This site on 4,5-dioxygenase posed a problem of mixed chemistry. Small nonpolar patches lay among histidines, arginines, acidic side chains and exposed backbone, so a binder had to cover the greasy spots while accommodating polar groups and charges of both signs.

Target sequence: MNTNTDIAGFHAHIYFDTASREAAARVREGLGAKFDVRLGRWHEQPVGPHPKSMYQVAFLPHQFGEVVPWLMVNREGLDILVHPETGDDVKDHTDNSLWLGEKLPLNIEFLQRLKTI

Starting nanobody (VHH): AVQLQASGGGFVQPGGSLRLSCAASGFTIRASIMNWFRQAPGKEREFVSEIRGRGGSTYYADSVKGRFTISRDNSKNTVYLQMNSLRAEDTATYYCAKRFEFDYYDPPQYYWGQGTQVTVSS

Computed backbone of the complex, before any changes:
Amino acid sequence: MNTNTDIAGFHAHIYFDTASREAAARVREGLGAKFDVRLGRWHEQPVGPHPKSMYQVAFLPHQFGEVVPWLMVNREGLDILVHPETGDDVKDHTDNSLWLGEKLPLNIEFLQRLKTI
Amino acid sequence: AVQLQASGGGFVQPGGSLRLSCAASGFTIRASIMNWFRQAPGKEREFVSEIRGRGGSTYYADSVKGRFTISRDNSKNTVYLQMNSLRAEDTATYYCAKRFEFDYYDPPQYYWGQGTQVTVSS
């Protein structure tokens, strides 16, 4: 049983490819204009456990109820991973994750290796 | 809304002590990575200390190690910086911040509180 219920914040990962990059840019602009979130870099190549291009968004627990519904209706067909920050990156990307659109195949072994370092 | 309220600054003689407080609202500090930074006039903001959420691990800039202690009271949602053996070069505006930790692929970003002035002079 997982007893760690404290959530430091949330990440959203906005996945895209060459054909959908303009949609990802519109979503990014909308997020920055509407919410006081933290926007990470554009990753045009897959990095870490992520199988596609993406950028990440960090936001606080009190923003969850506004940010996530906005993404649900404004994602323009993009696939999005939303996960908490609980201190267990493997669980946060698996058991604790929320997917909008299609669930993508993450490289969980990468996360497991980082946990041992 | 998120607020970080830093307080406890003031004037102190060299060798003296001060305790800064940072009351947080809008999020829980127990799960968060919390930082103290400082900025002297004309200088860049510099790292002072960090306390991590789950293990409570603490980290310090070399210039303050052994003299400053970061701590927290989770019941009050408050972070503290105990500053001992203060020196003139510790004079600065001190800022409390919540660290947003991204995956390895991006540098951290911060939510900044308002600062509190610390002045060390004889």

All structures and binding effects described here were computed, and none was measured. Residues are numbered sequentially along each chain, without an antibody numbering scheme. Each mutant was built on the best design so far, called the parent sequence.

## Mutant 1: G26W/Y110T

G26W/Y110T, in CDR1 and CDR3, ranked worse than the starting nanobody. Trp26 lay against target His62, which glycine had only grazed, and Thr110 kept the backbone hydrogen bond to target Arg38. CDR1 gained further contacts while binder Arg54 lost its packing against target Thr86, leaving no clear cause for the decline.

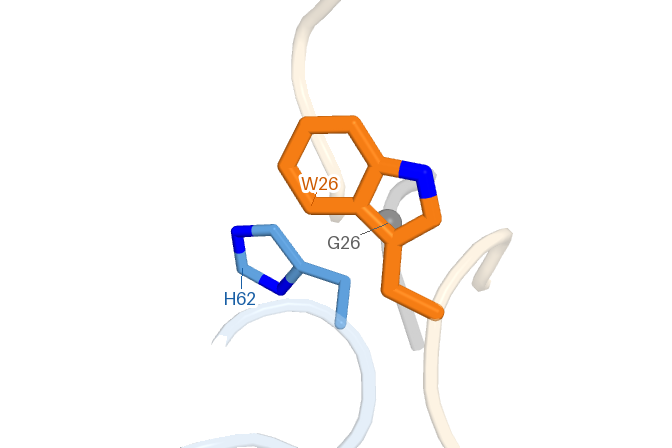
G26W is shown beside target His62, with the old residue gray, the new side chain orange and the target blue. These views use one predicted model apiece and draw its polar contacts as dashes; the description keeps to bonds found in a majority of the models.

## Mutant 2: R30Y/R54Q

R30Y/R54Q, in CDR1 and CDR2, was predicted to weaken binding greatly. Tyr30 still touched target Asp6 but could not form arginine's salt bridge, and Gln54 lost the hydrogen bonds to the backbone of target Asp6 and Thr86. Removing two positive donors beside an acidic residue probably caused the loss, though their shares were not separated.

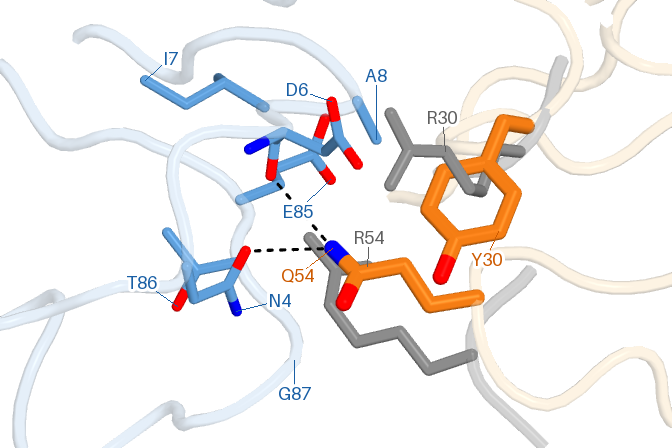
R30Y/R54Q is shown with target Asp6, Glu85, Thr86 and Gly87.

## Mutant 3: Y110E

The CDR3 edit Y110E scored below the parent sequence. Tyr110 had bonded through its backbone to target Arg38, whereas glutamate made no lasting contact despite its complementary charge. The side chain may have influenced how that backbone sat.

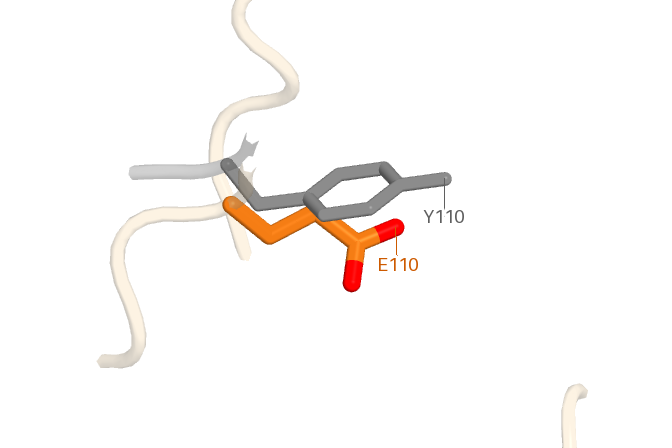
Y110E is shown with no target residue near enough to draw.

## Mutant 4: R54K/D106A

R54K/D106A, in CDR2 and CDR3, ranked far worse. Arg54 had hydrogen-bonded to the target backbone, and Asp106 to target His43, Gln56 and the Arg41 backbone. Alanine cannot make those side-chain bonds and lysine offers fewer donors than arginine, but the mutant could not be placed reliably, so any explanation remained tentative.

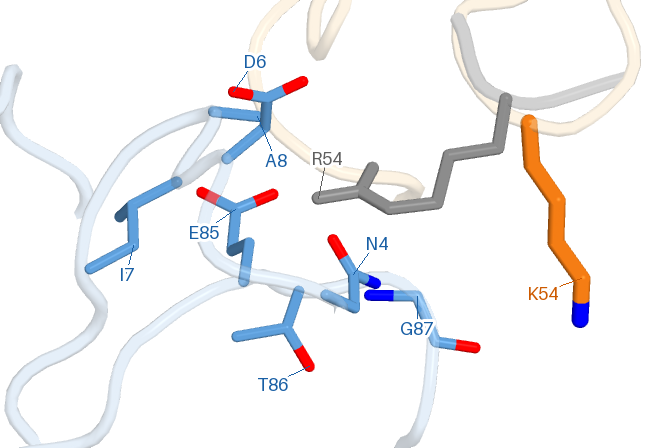
R54K, laid onto the parent's pose, is shown near target Asp6, Thr86 and Gly87.

## Mutant 5: A31L/F102Y

A31L/F102Y, in CDR1 and CDR3, scored about level with the parent sequence, which was retained. Leu31 kept alanine's contact with target Asp6 but not Ala8. Tyr102 lost phenylalanine's packing against target Arg38, Gly40, Gln56 and Ala58. The contacts did not explain why this was tolerated.

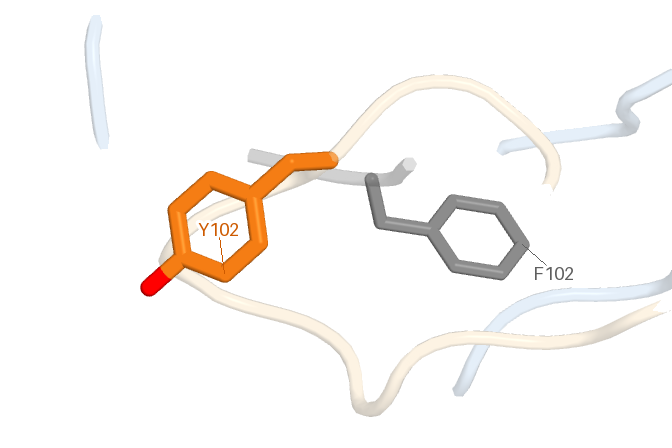
F102Y is shown with the old binder laid onto the new pose and no target residue within drawing range.

## Mutant 6: Y104W

Y104W in CDR3 left predicted binding essentially unchanged and was not kept. Tyrosine had touched target Leu114, while the larger indole also reached Val47 through His50, Phe110 and Leu111, and hydrogen-bonded to His50. A wider footprint here brought no evident advantage.

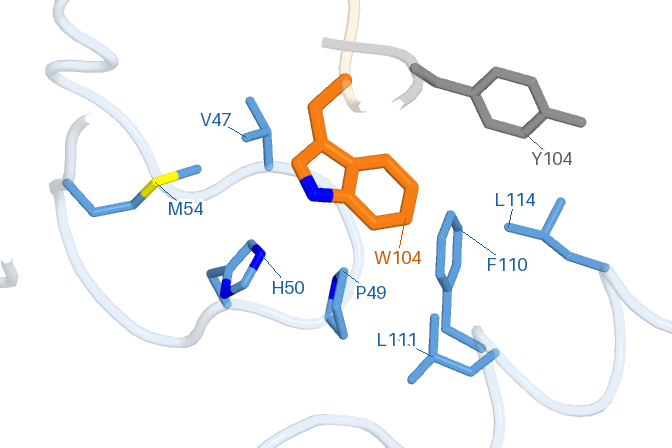
Y104W is shown among target Val47, His50, Phe110, Leu111 and Leu114.

## Mutant 7: Y105I/P107E

The CDR3 pair Y105I/P107E ranked about the same, so the parent sequence stood. Ile105 kept contact with target His43 but lost Val47 and His50, and Glu107 gave up proline's contact with target Arg41 without forming a salt bridge. That packing appeared dispensable.

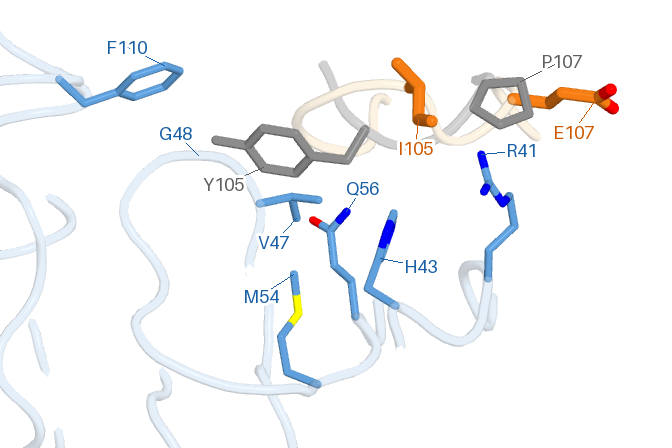
Y105I/P107E is shown near target Arg41, His43 and Val47.

## Mutant 8: D103L

D103L in CDR3 was predicted to strengthen binding and was carried forward. Aspartate had hovered near target His11, His13, His50, Gln56 and His93 without engaging them, and leucine only brushed target Asp89 and Leu111. With little new packing, the gain may have come from removing a carboxylate that was partly shielded from water yet had no firm partner.

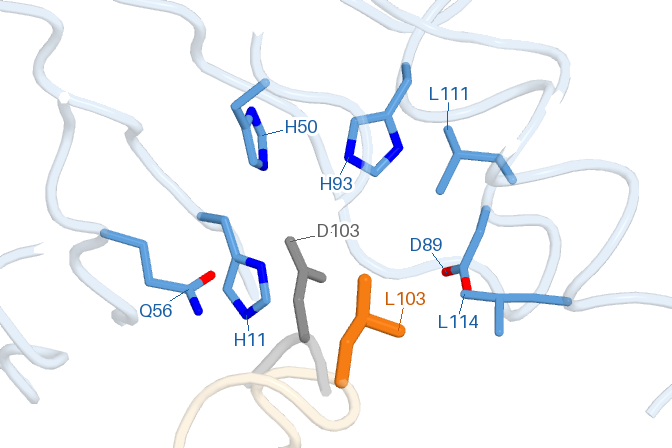
D103L is shown with target His11, His50, Gln56, Asp89, His93 and Leu111.

## Mutant 9: D106E

D106E in CDR3 scored on a par with the new parent sequence and was set aside. Glutamate preserved the hydrogen bonds to target His43, Gln56 and the Arg41 backbone, although neighbouring binder Tyr105 traded contacts. This polar patch seemed to accept a carboxylate at either length.

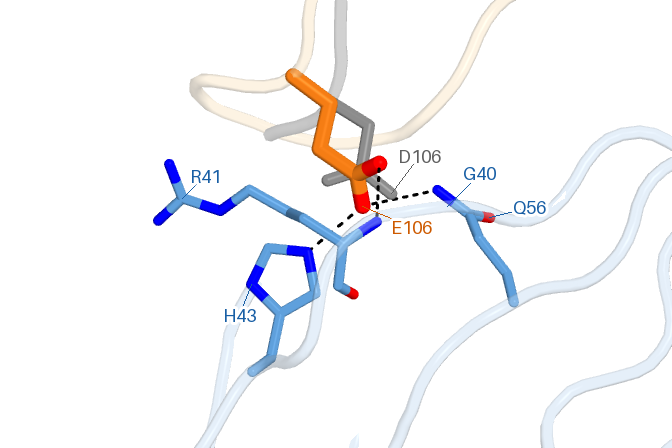
D106E is shown against target Gly40, Arg41, His43 and Gln56.

## Mutant 10: L103P/Y104F

Predicted binding hardly moved with L103P/Y104F in CDR3, and neither edit was adopted. Pro103 only skimmed target Gln56, and Phe104 loosened tyrosine's contact with target Phe110. Tolerance of proline fitted the idea that losing the acid at 103 mattered more than leucine's shape.

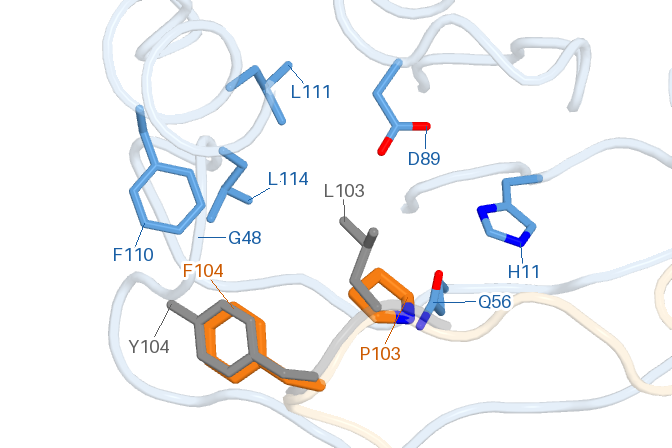
L103P/Y104F is shown near target Gln56, Asp89, Phe110 and Leu111.

## Mutant 11: F102N/Y105D

F102N/Y105D, both in CDR3, scored far below the parent sequence. Asn102 hydrogen-bonded to target His11 and Gln56, and Asp105 to target His43, but the broad packing of both rings disappeared and the binder shifted. Since other replacements had been tolerated at both positions, the cost of stripping water from these small polar groups may have contributed.

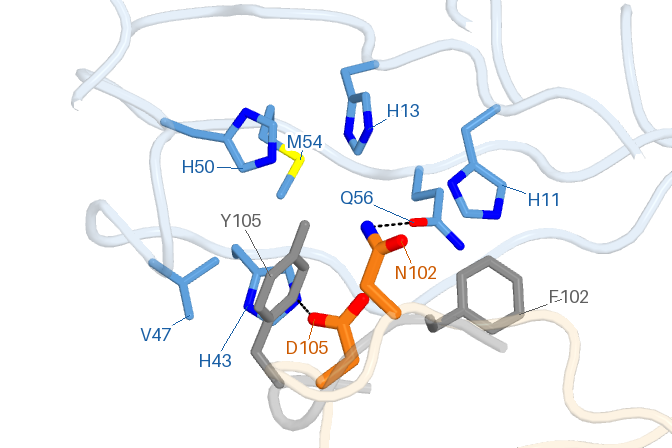
F102N/Y105D is shown with target His11, His43, His50 and Gln56.

## Mutant 12: F100V/Q109V

The CDR3 edits F100V/Q109V were predicted to diminish binding. Phe100 had covered target Arg38, Ala58, Phe59 and Leu60, a patch that valine scarcely reached. Val109 still touched target Arg38 but lacked glutamine's hydrogen bond to the Leu39 backbone. Either loss could have been responsible.

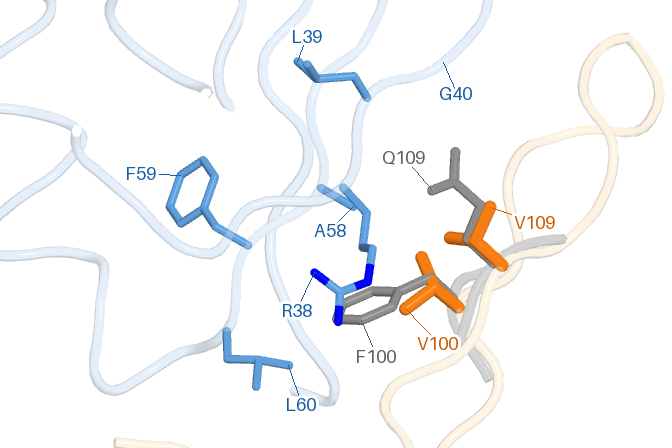
F100V/Q109V is shown beside target Arg38, Leu39, Ala58 and Leu60.

## Mutant 13: F100Y/Y104N

With F100Y/Y104N in CDR3, the nanobody ranked far worse. Tyr100 retained most of phenylalanine's contacts but lost target Phe59, and Asn104 no longer touched target Phe110. A hydroxyl may have suited the largely nonpolar patch poorly, but these modest changes did not fully explain so large a drop.

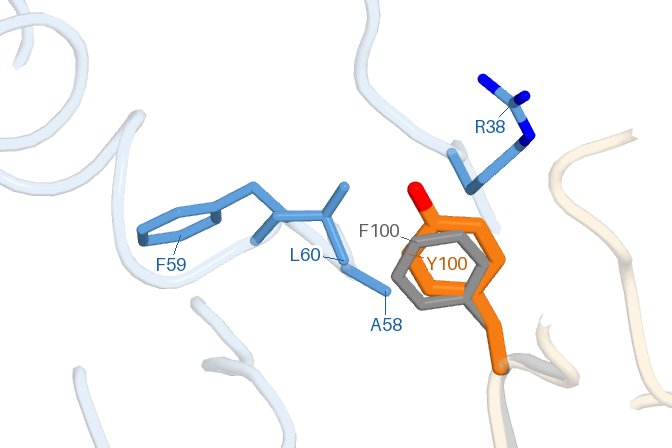
F100Y is shown with target Arg38, Ala58, Phe59 and Leu60.

## Mutant 14: F100G/L103E

F100G/L103E in CDR3 was predicted to diminish binding sharply. Gly100 lost all the ring's packing and the binder moved, while Glu103 hydrogen-bonded to target His50, His83 and His93, where leucine had made no such bonds. The vacated patch, a more flexible loop and the restored acid were all plausible causes.

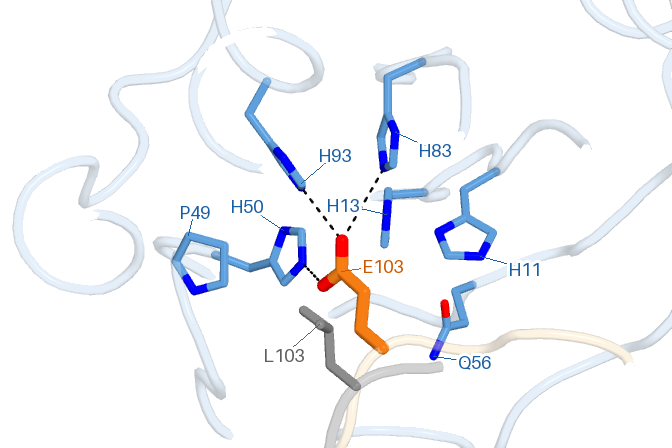
L103E is shown among target His50, Gln56, His83 and His93.

## Mutant 15: A31P/E101K

A31P/E101K, in CDR1 and CDR3, scored above the parent sequence and replaced it. Lys101 kept the backbone bond to target His11 and added a salt bridge to target Asp89, which glutamate could not have made. Pro31 extended alanine's packing to target Thr86, and binder Thr28 gained a backbone-to-backbone bond with target Ile7. Meanwhile, binder Tyr105 lost its packing against target His43 and Val47 and its bond to His50. Better charge matching, a stiffer CDR1 or both may have helped.

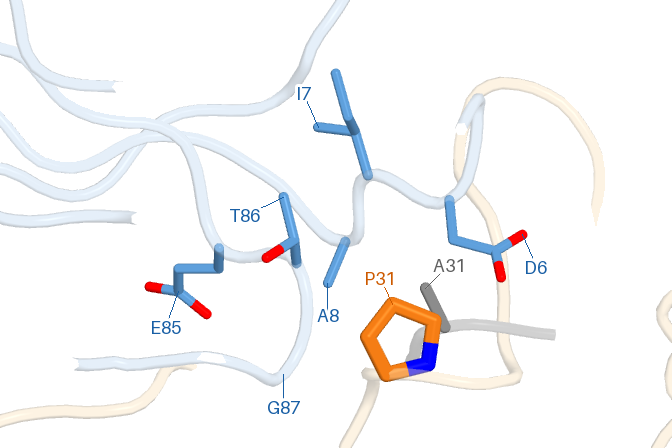
A31P is shown beside target Asp6, Ile7, Ala8 and Thr86.

## Mutant 16: R54T/Y111D

R54T/Y111D, in CDR2 and CDR3, was predicted to weaken binding. Thr54 lost arginine's salt bridge to target Asp6 and its bond to the Thr86 backbone. Asp111 exchanged packing against target Leu60 for a salt bridge with target Arg38, which apparently did not make up for the losses.

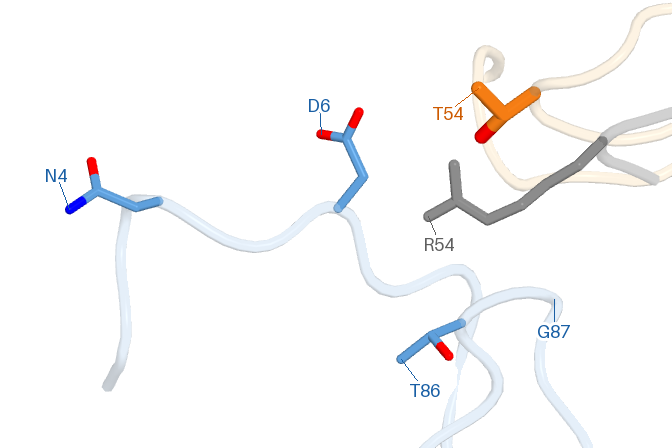
R54T is shown near target Asn4, Asp6, Thr86 and Gly87.

## Mutant 17: T28S/Y105G

T28S/Y105G, in CDR1 and CDR3, was predicted to boost binding and became the parent sequence. Ser28 kept the backbone pairing with target Ile7 and added a hydrogen bond to target Asp6, although binder Arg54 lost its salt bridge there. Gly105 preserved tyrosine's only remaining contact, a backbone bond to target Arg41. Glycine may have let CDR3 settle, since binder Leu103 now met target His50 and the Lys101 backbone bonded to target Gln56. Neither edit was tested alone.

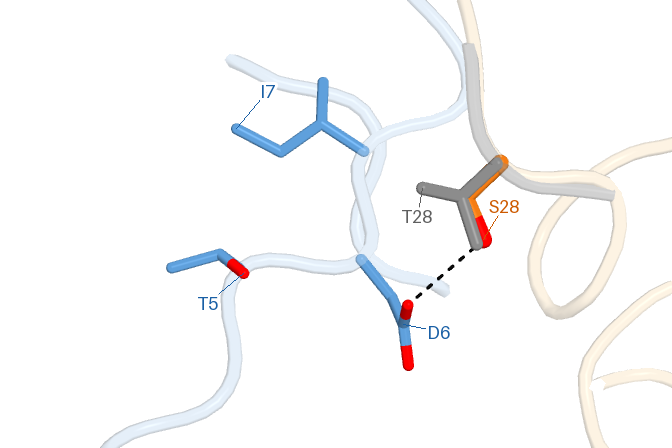
T28S is shown with target Thr5, Asp6 and Ile7.

## Mutant 18: F100V

F100V alone, in CDR3, ranked worse than the parent sequence. Valine retained contact with target Arg38 but lost Ala58 and Leu60, and other CDR3 contacts loosened. This isolated position 100 and suggested that a nonpolar side chain also needed the ring's reach to span the patch.

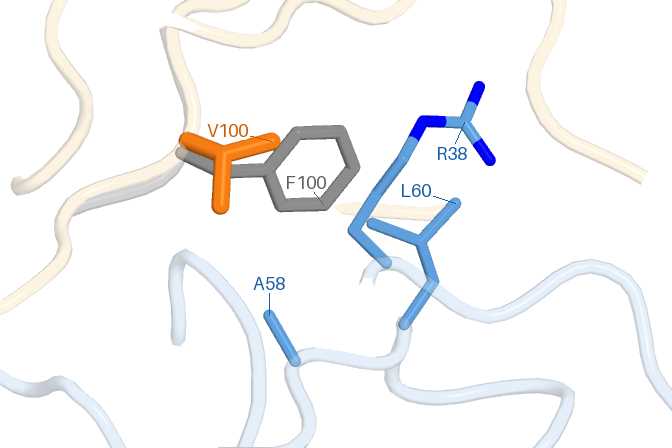
F100V is shown against target Arg38, Ala58 and Leu60.

## The resulting design

The best design was mutant 17, which carried T28S/A31P/E101K/D103L/Y105G. It ranked far better than the starting nanobody, and its interface was predicted with confidence.

Final sequence: AVQLQASGGGFVQPGGSLRLSCAASGFSIRPSIMNWFRQAPGKEREFVSEIRGRGGSTYYADSVKGRFTISRDNSKNTVYLQMNSLRAEDTATYYCAKRFKFLYGDPPQYYWGQGTQVTVSS

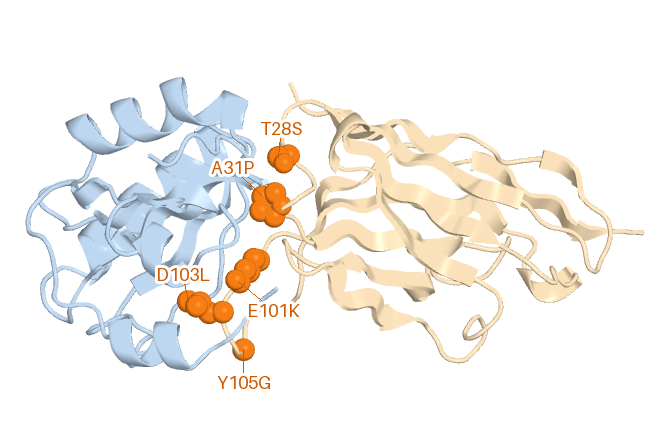
The final complex is shown with the target pale blue, the binder pale orange and side chains that differ from the start as orange spheres.

The predictions favored a CDR3 anchored by phenylalanine at 100 across target Arg38, Ala58 and Leu60, with an uncharged, nonpolar residue at 103. Single edits supported both choices. Paired edits pointed to lysine at 101 facing target Asp89, an aromatic ring at 102, glycine at 105 and a carboxylate at 106 for target His43 and the Arg41 backbone.

Around target Asp6 and Ile7, they favored binder Ser28 and Pro31 with arginines at 30 and 54, again on paired evidence. Every mutant that replaced binder Arg54, Phe100 or Tyr110 fared worse, and extra bulk at 104 brought no predicted gain. The changes to avoid were shrinking the ring at 100, placing an acid at 103 or 110, giving 102 and 105 small polar side chains together, and removing the arginines near target Asp6.